Mutating an antibody Fv against a HicA family toxin

The target was a type II toxin-antitoxin HicA family toxin from Hyphomicrobiales: MHNKRLEAFRNDPAGAWTPADFEITASQYAIKFRKVTGTHVVFTHPSVPNCVAIPMKAQVRSVHVKAFVAMVDLMDELDK

The starting binder was an antibody Fv: VH: QVQLQQSGTELKKPGASVKISCKATGYTFTRHVMEWIKQRPGHGLEWIGEINLMNGEINYNENFKGKATFTANTSSNTVYMQLSSLTSEDSAVYYCARKSHSKYFSYWGQGTLVTVSA VL: DIVMTQSQKFMSTSVGDRVSVTCKASQNVGFSLAWYQEKPGQSPKTLIYSAENRESGVPDRFTGSASGTDFTLTITNVQSEDLAEYFCQQYKDLPYTFGGGTKLEIK

Co-folded model of the target and the binder:
């Protein structure tokens, strides 16, 4: 159930994370994403009611890192 | 704990039909997709199709359209697969499996042996 | 359909060895690749998902790796209970397809 990058997000949300780091991890969890006209990357999954929108900045803020991790954690909980 | 309990061994004659059940326990039945897989000795594993219990959508492998039919009873947490017009090519072990929200198959039933002979 | 090829149908090894089971996809499947273990008399069990992620409860001597369309399941410190058939499976596109399987025998 654990992915090395996902654990790194969980353990260091304030790290130097980029939107691309989340796109790679999303692909590994079958989370779809789309880019909104150069402003945000929006992550969605059919089984998760809330999407996660991450601004396309050089560094992703910790609040968005935590939101992405929470999406995966909900998927893991639904799979329990 | 998640468990998928399949119905028992079936012995059938060519031309008959069979209906295999897969009863799910230990999780919320309507939050998942159920997969069906065929295993013949020497032919490996073949994906038959899936039924999405969240929304009722069904996907069949083209090779099994007209052969396999999926139904479900949400009050008994049971998925069914019916195989029609049986031939010797249908002799196999059939598995149900629960698809994870990450799309791989996370739990498998114990398998149901179907033998078709004259 | 995406064809999954496991070129070695049988492999023989000894307890304590390192063995690699390979799987090739006929087209790009990204990370949408799983490995399953089927022990004699048992149903399949998930070892690896997303090409490289170990399922909960799977010993860390099992690792998955990918290079393009070539996928490898590596078992280090092989144990007698690893006697099984190993299948790769792609879940990128429907229909989902499996490799032909590799039977691992322990001397």
């Amino acid at each position: 159930m654990h992915n090395k990058r996902l654990e790194a997000f969980r353990n260091d949300p304030a790290g130097a994370w980029t939107p691309a780091d989340f796109e790679i991890t999303a692909s590994q969890y079958a989370i779809k994403f789309r880019k909104v006209t150069g402003t945000h990357v929006v992550f969605t999954h059919p089984s998760v009611p809330n999407c996660v929108a991450i601004p396309m900045k050089a560094q992703v803020r910790s609040v968005h890192v935590k939101a992405f991790v929470a999406m995966v954690d909900l998927m893991d909980e639904l799979d329990k | 704990q998640v468990q998928l309990q399949q119905s028992g061994t079936e012995l059938k004659k060519p031309g008959a039909s069979v209906k295999i059940s897969c009863k799910a326990t230990g999780y919320t039945f309507t939050r998942h997709v159920m997969e069906w897989i065929k295993q013949r000795p020497g032919h490996g594993l073949e994906w038959i199709g899936e039924i999405n219990l969240m929304n009722g959508e069904i996907n069949y492998n083209e090779n099994f359209k007209g052969k396999a039919t999926f139904t479900a009873n949400t009050s008994s947490n049971t998925v069914y697969m019916q195989l029609s017009s049986l031939t010797s090519e249908d002799s196999a072990v059939y598995y149900c499996a629960r698809k994870s929200h990450s799309k791989y198959f996370s739990y498998w039933g114990q398998g149901t042996l179907v033998t078709v002979s004259a | 359909d995406i064809v999954m090829t496991q070129s070695q149908k049988f492999m023989s090894t000894s307890v304590g060895d390192r063995v690699s089971v390979t799987c090739k996809a006929s087209q790009n499947v990204g990370f949408s690749l799983a490995w399953y273990q089927e022990k004699p008399g048992q149903s399949p069990k998930t070892l690896i998902y997303s090409a490289e992620n170990r399922e909960s409860g799977v010993p860390d001597r099992f690792t998955g790796s990918a290079s393009g369309t070539d996928f490898t399941l590596t078992i280090t410190n092989v144990q007698s209970e690893d006697l099984a058939e190993y299948f790769c499976q792609q879940y990128k596109d429907l229909p989902y397809t499996f490799g032909g399987g590799t039977k691992l025998e322990i001397k």

Numbering runs sequentially along each chain. Binder residues are labelled heavy or light, and all others belong to the target. Every structure and effect on binding described here came from computation, not experiment.

The site had two parts. The heavy chain, chiefly through His101 in its third complementarity-determining region (CDR-H3), met the target's loop residues His45 and Ser47 and helical residues Met75, Leu78 and Asp79. The light chain met Met1 and Asn3 at the amino terminus and Gln28 on another helix, while CDR-H3 reached across to Tyr29 and Ala30.

The first mutant changed heavy histidine 32 to phenylalanine, and the computed verdict was neutral. This CDR-H1 position kept its packing on Asp79 but lost a hydrogen bond to the Leu78 backbone, which suggested that the bond contributed little. The histidine was retained.

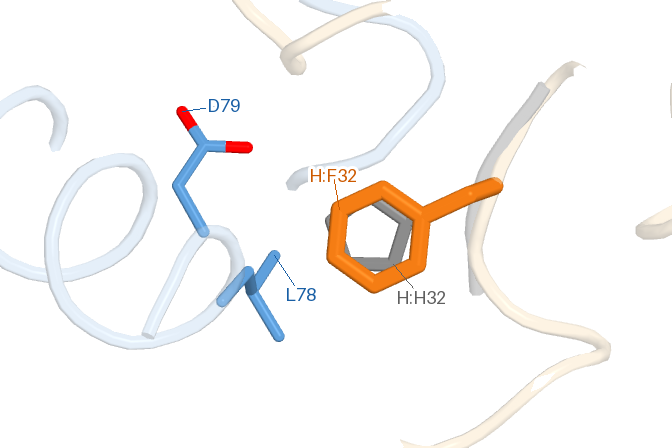
Heavy histidine 32 to phenylalanine beside Leu78 and Asp79, with the old side chain gray, the new one orange and target residues blue. These views use one predicted model apiece and draw its polar contacts as dashes; the discussion ignores those that don't recur across predictions.

Consider next heavy histidine 101 to asparagine, heavy serine 106 to lysine and light asparagine 53 to threonine. Together they helped predicted binding. Heavy Asn101 kept the backbone hydrogen bonds to His45 and Asp79 and the bond to Ser47, trading some packing for a hydrogen bond to the Met75 backbone. Heavy Lys106 brought a positive charge near Asp79, and light Thr53, in CDR-L2, still bonded to Asn3. No mutation could be credited alone, and all three were carried forward.

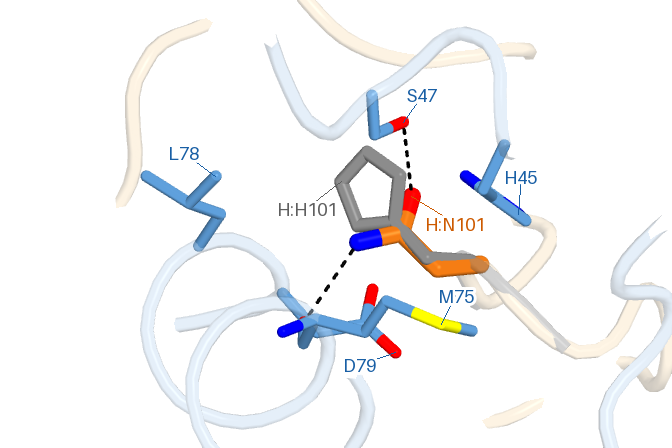
Heavy histidine 101 to asparagine among His45, Ser47, Met75, Leu78 and Asp79.

Given light serine 32 to methionine and light serine 50 to glycine, predicted binding rose. Light Met32, in CDR-L1, packed on Ala30, where serine had made no steady contact. Light Gly50 gave up a hydrogen bond to the Gln28 backbone, but light Thr53 now packed on Tyr29 and heavy Lys106 formed a salt bridge with Asp76. Removing a side chain may have let the surfaces settle together. Both mutations joined the best design so far.

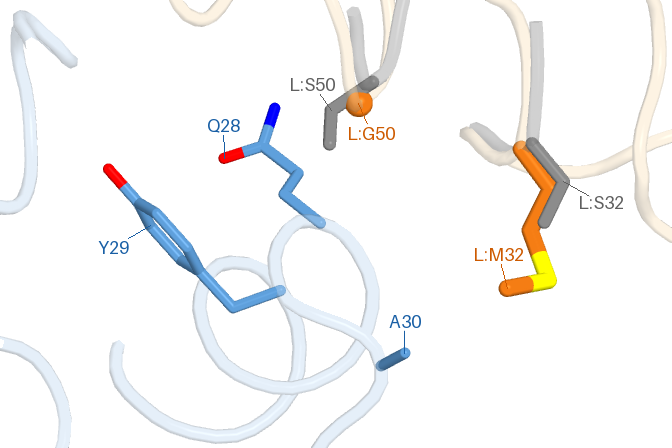
Light serine 50 to glycine and serine 32 to methionine near Gln28, Tyr29 and Ala30.

The model suggested that heavy arginine 98 to aspartate, heavy asparagine 101 to valine and light tyrosine 49 to arginine left affinity lower than before. Heavy Asp98, in CDR-H3, lost the arginine's salt bridge and hydrogen bond with Asp79, and heavy Val101 could make no side-chain hydrogen bonds. Light Arg49, in the framework, paired with Asp76, but heavy Lys106 lost that same partner. The set was discarded.

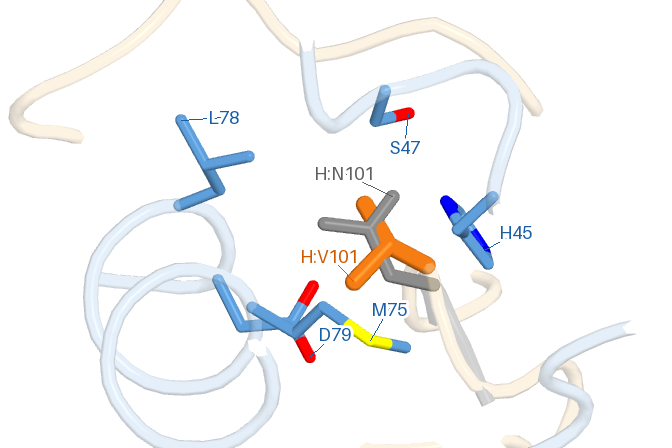
Heavy asparagine 101 to valine among His45, Ser47, Met75, Leu78 and Asp79.

In the heavy histidine 32 to valine mutant, predicted binding was stronger than in the best design so far. The histidine by now only grazed Leu78 and Asp79, and valine made no steady contact. The benefit seemed indirect: heavy Asn101 gained packing on Met75 and another hydrogen bond to Asp79, and heavy Lys106 packed on Asp79. A side chain smaller than histidine or phenylalanine perhaps gave CDR-H3 room. The valine was carried forward.

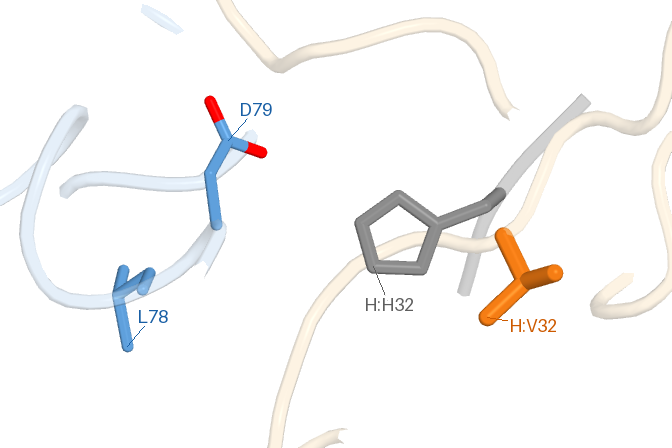
Heavy histidine 32 to valine beside Leu78 and Asp79.

Heavy asparagine 101 to glycine with light serine 56 to alanine greatly weakened predicted binding. Heavy Gly101 kept only its backbone hydrogen bonds, while light Ala56, in CDR-L2, merely brushed Met1. Losing the side chain's packing and polar bonds at heavy 101 was the likelier cause, and neither change was kept.

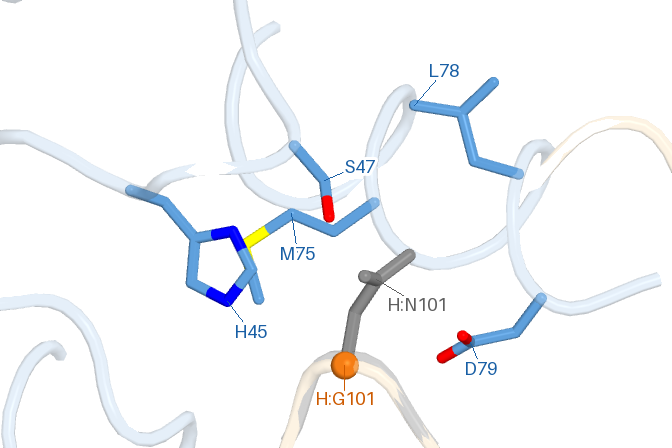
Heavy asparagine 101 to glycine among His45, Ser47, Met75, Leu78 and Asp79.

For heavy asparagine 101 to phenylalanine, the computed verdict was neutral. The ring preserved the backbone bonds and packed on His45, Ser47, Met75, Leu78 and Asp79. Broad packing apparently offset the loss of the asparagine's side-chain bonds and of the bond from heavy Tyr107 to the Asp79 backbone. The asparagine stayed.

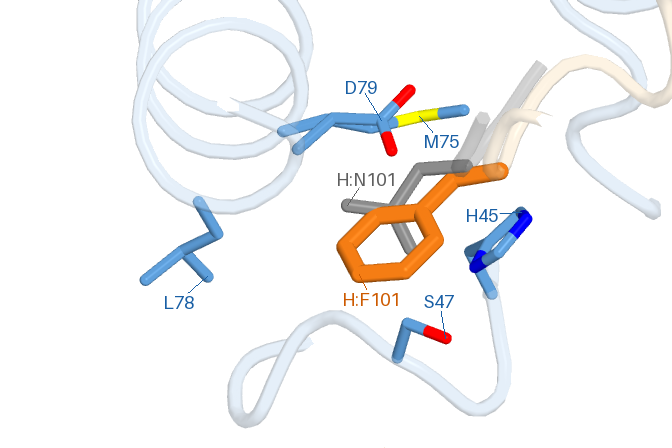
Heavy asparagine 101 to phenylalanine among His45, Ser47, Met75, Leu78 and Asp79.

Now take heavy tyrosine 107 to phenylalanine with light glycine 50 to leucine. The pair badly hurt predicted binding. Heavy Phe107, in CDR-H3, lacked the hydroxyl and lost the bond to the Asp79 backbone. Light Leu50 packed on Gln28 and Tyr29, but heavy Ser102 lost its hydrogen bond to the Tyr29 backbone and light Phe31 left Ile24 and Gln28. The leucine may have acted as a wedge. Both were dropped.

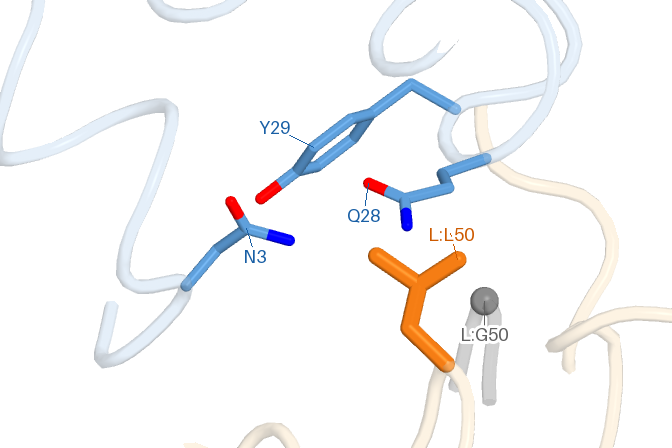
Light glycine 50 to leucine near Asn3, Gln28 and Tyr29.

With heavy asparagine 101 to histidine, heavy lysine 106 to alanine and light glycine 50 to serine, predicted binding dropped sharply. Heavy His101 and light Ser50 recovered their original contacts, but heavy Ala106 no longer reached Asp79. Heavy Ser102 and light Thr53 lost contacts with Tyr29, and light Glu52 lost a hydrogen bond to Gln28. The damage could not be assigned to one mutation, and none was kept.

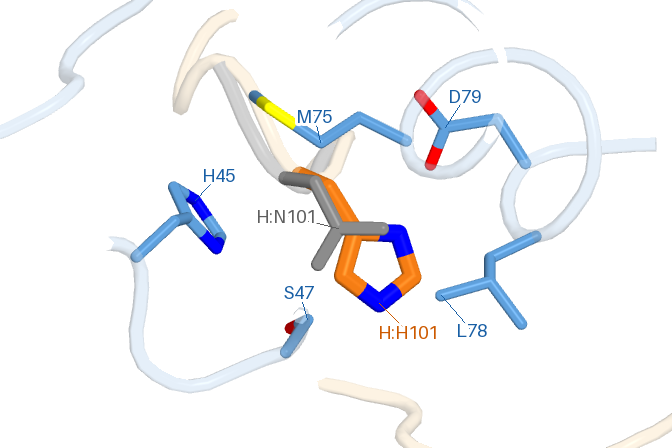
Heavy asparagine 101 to histidine among His45, Ser47, Met75, Leu78 and Asp79.

The model suggested that heavy serine 102 to valine, light glycine 50 to lysine and light serine 56 to glutamate left affinity far lower. It could not place this mutant on the target reliably, so there were no contacts to explain the result. The mutant was set aside.

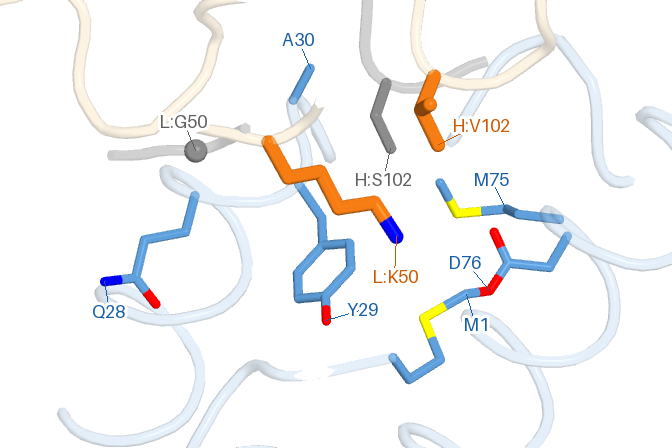
Heavy serine 102 to valine and light glycine 50 to lysine, shown with Met1, Gln28, Tyr29, Ala30, Met75 and Asp76.

In the heavy serine 102 to glycine mutant, predicted binding was much weaker than in the best design so far. The serine had both packed on Tyr29 and bonded to its backbone, whereas glycine made only glancing contacts. It may also have loosened CDR-H3. The serine stayed.

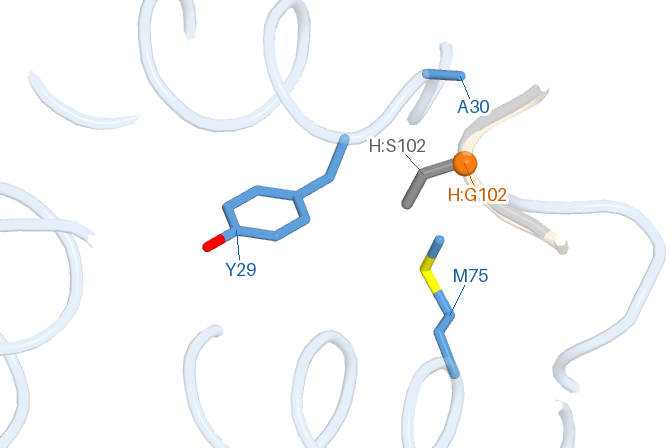
Heavy serine 102 to glycine near Tyr29, Ala30 and Met75.

Heavy threonine 28 to glutamine left predicted binding essentially unchanged. The threonine, in CDR-H1, had no steady contact and the longer glutamine only skimmed Leu78, as would suit a position at the rim. It was not adopted.

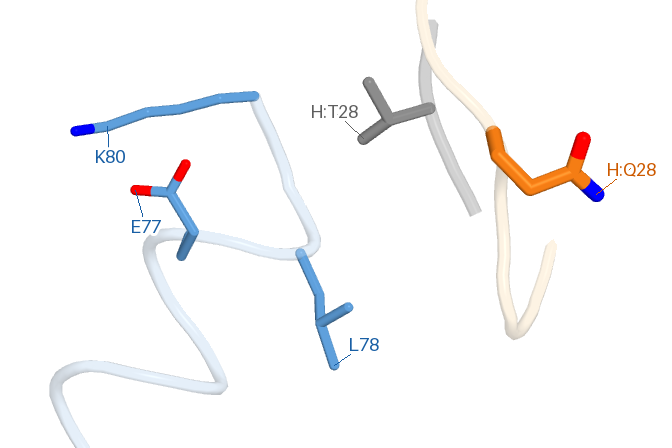
Heavy threonine 28 to glutamine near Glu77, Leu78 and Lys80.

For heavy tyrosine 27 to aspartate with light glycine 50 to valine, the computed verdict was a large loss. Heavy Asp27, in CDR-H1, gave up a faint contact with Lys80, light Val50 packed on Gln28 and Tyr29, and the binder shifted. New contacts, including a salt bridge from heavy Arg31 to Asp79, apparently could not replace the hydrogen bonds lost by heavy Arg98 and heavy Ser102. Neither mutation was kept.

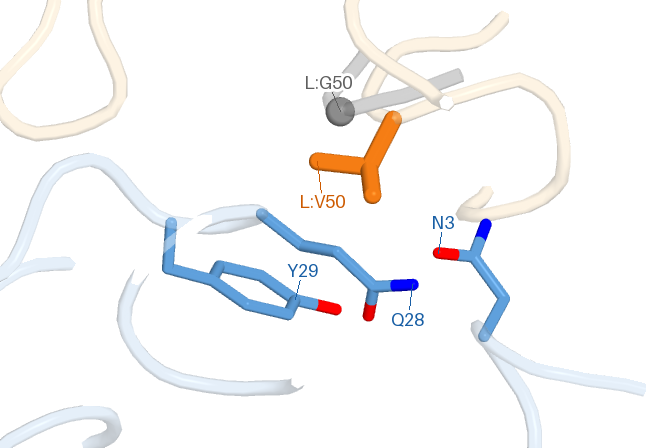
Light glycine 50 to valine near Asn3, Gln28 and Tyr29.

Turn to light threonine 53 to tyrosine. It severely hurt predicted binding. The ring added packing and a hydrogen bond with Gln28, but the threonine's bond to Asn3 vanished, as did the backbone bond between light Arg54 and His2 and the bond from heavy Tyr107 to Asp79. Its bulk probably disturbed the fit against the target's amino terminus. The threonine stayed.

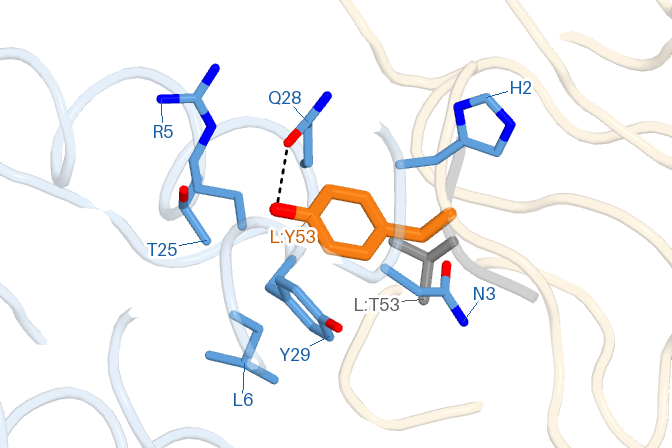
Light threonine 53 to tyrosine near His2, Asn3, Gln28 and Tyr29.

Given heavy serine 102 to valine alone, predicted binding dropped. Valine still packed on Tyr29 but had no hydroxyl to bond to its backbone. The loss was milder than with glycine, suggesting that both packing and the hydrogen bond mattered. The valine was rejected.

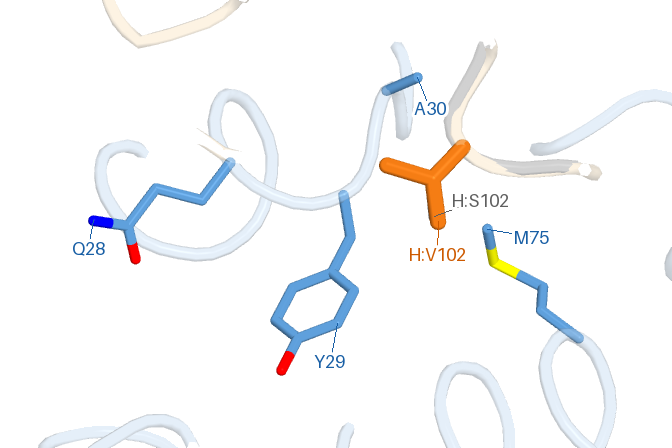
Heavy serine 102 to valine near Gln28, Tyr29, Ala30 and Met75.

The model suggested that heavy arginine 31 to glutamate with light methionine 32 to leucine left affinity about where it was. Heavy Glu31, in CDR-H1, lost packing on Ser47, and light Leu32 only grazed Ser27 and Ala30. Heavy Arg98 and heavy Lys106 also lost contacts with Asp79, perhaps offset by new packing of light Tyr49 and light Thr53 on Met1. The pair was not adopted.

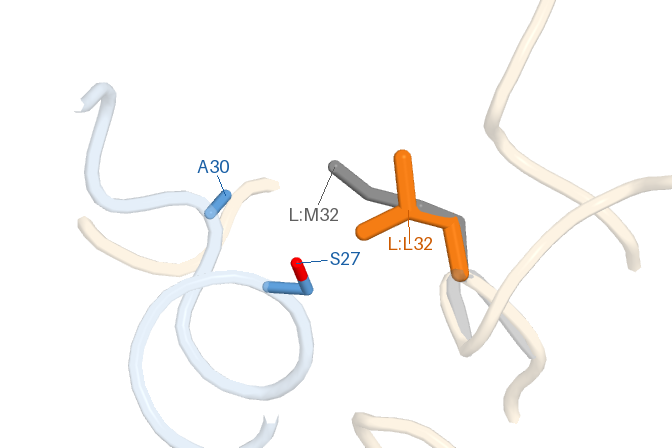
Light methionine 32 to leucine beside Ser27 and Ala30.

In the mutant combining heavy tyrosine 107 to methionine, light phenylalanine 31 to tyrosine and light arginine 54 to asparagine, predicted binding was weaker. Heavy Met107 lost the bond to the Asp79 backbone, light Tyr31 no longer packed on Ser27, and light Thr53 left Tyr29. Light Asn54 kept the backbone bond to His2. Any of these losses might have contributed, and the set was discarded.

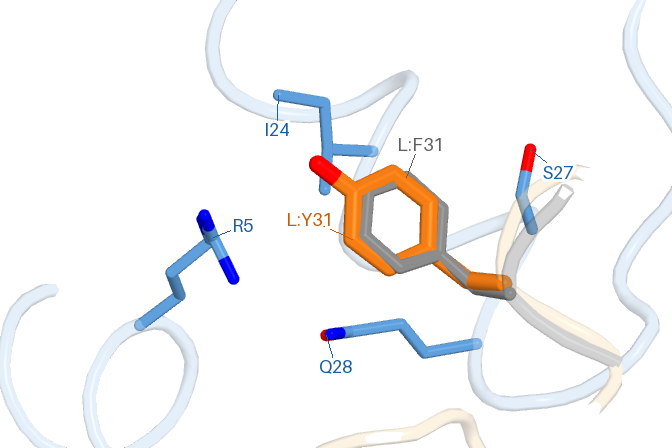
Light phenylalanine 31 to tyrosine near Arg5, Ile24, Ser27 and Gln28.

The best design overall was therefore the fifth mutant, carrying heavy Val32, Asn101 and Lys106 and light Met32, Gly50 and Thr53. Its interface was modelled with confidence, and it was predicted to bind far better than the starting Fv.

Its sequence was: VH: QVQLQQSGTELKKPGASVKISCKATGYTFTRVVMEWIKQRPGHGLEWIGEINLMNGEINYNENFKGKATFTANTSSNTVYMQLSSLTSEDSAVYYCARKSNSKYFKYWGQGTLVTVSA VL: DIVMTQSQKFMSTSVGDRVSVTCKASQNVGFMLAWYQEKPGQSPKTLIYGAETRESGVPDRFTGSASGTDFTLTITNVQSEDLAEYFCQQYKDLPYTFGGGTKLEIK

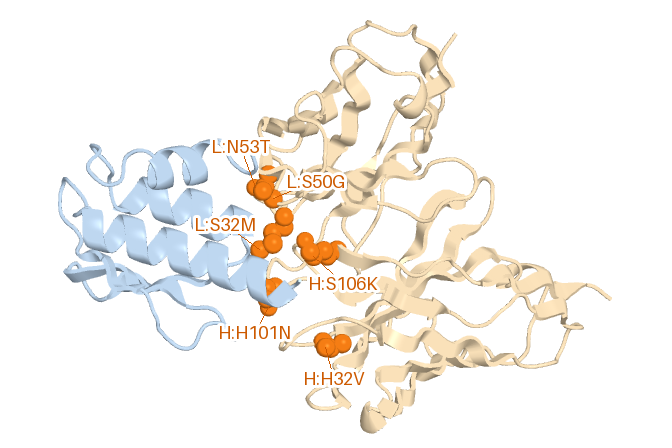
The whole final complex, with the target pale blue, the binder pale orange and the side chains that differ from the start as orange spheres.

The predictions favored an interface built around the target's Asp79 and Tyr29. Heavy 101 needed a side chain that engaged the site between His45, Met75 and Asp79, whether by hydrogen bonding, as asparagine did, or by broad packing, as phenylalanine did. Heavy 102 favored serine, which both packed on and bonded to Tyr29. Around the acidic Asp76 and Asp79, the preferred design had positive charges at heavy 98 and 106 and a tyrosine hydroxyl at heavy 107, though none was tested alone. Nearby, heavy 32 did best with a compact valine.

On the light chain, the predictions favored a small polar residue at 53 facing Asn3 and glycine at 50, with nonpolar side chains at 31 and 32 covering Ile24, Gln28 and Ala30. They argued against glycine at heavy 101 or 102 and against bulk at light 53. Every mutant that replaced light Gly50 fared far worse, although each carried other mutations too. Near Gln28 and Tyr29, new contacts were best avoided when they displaced existing hydrogen bonds.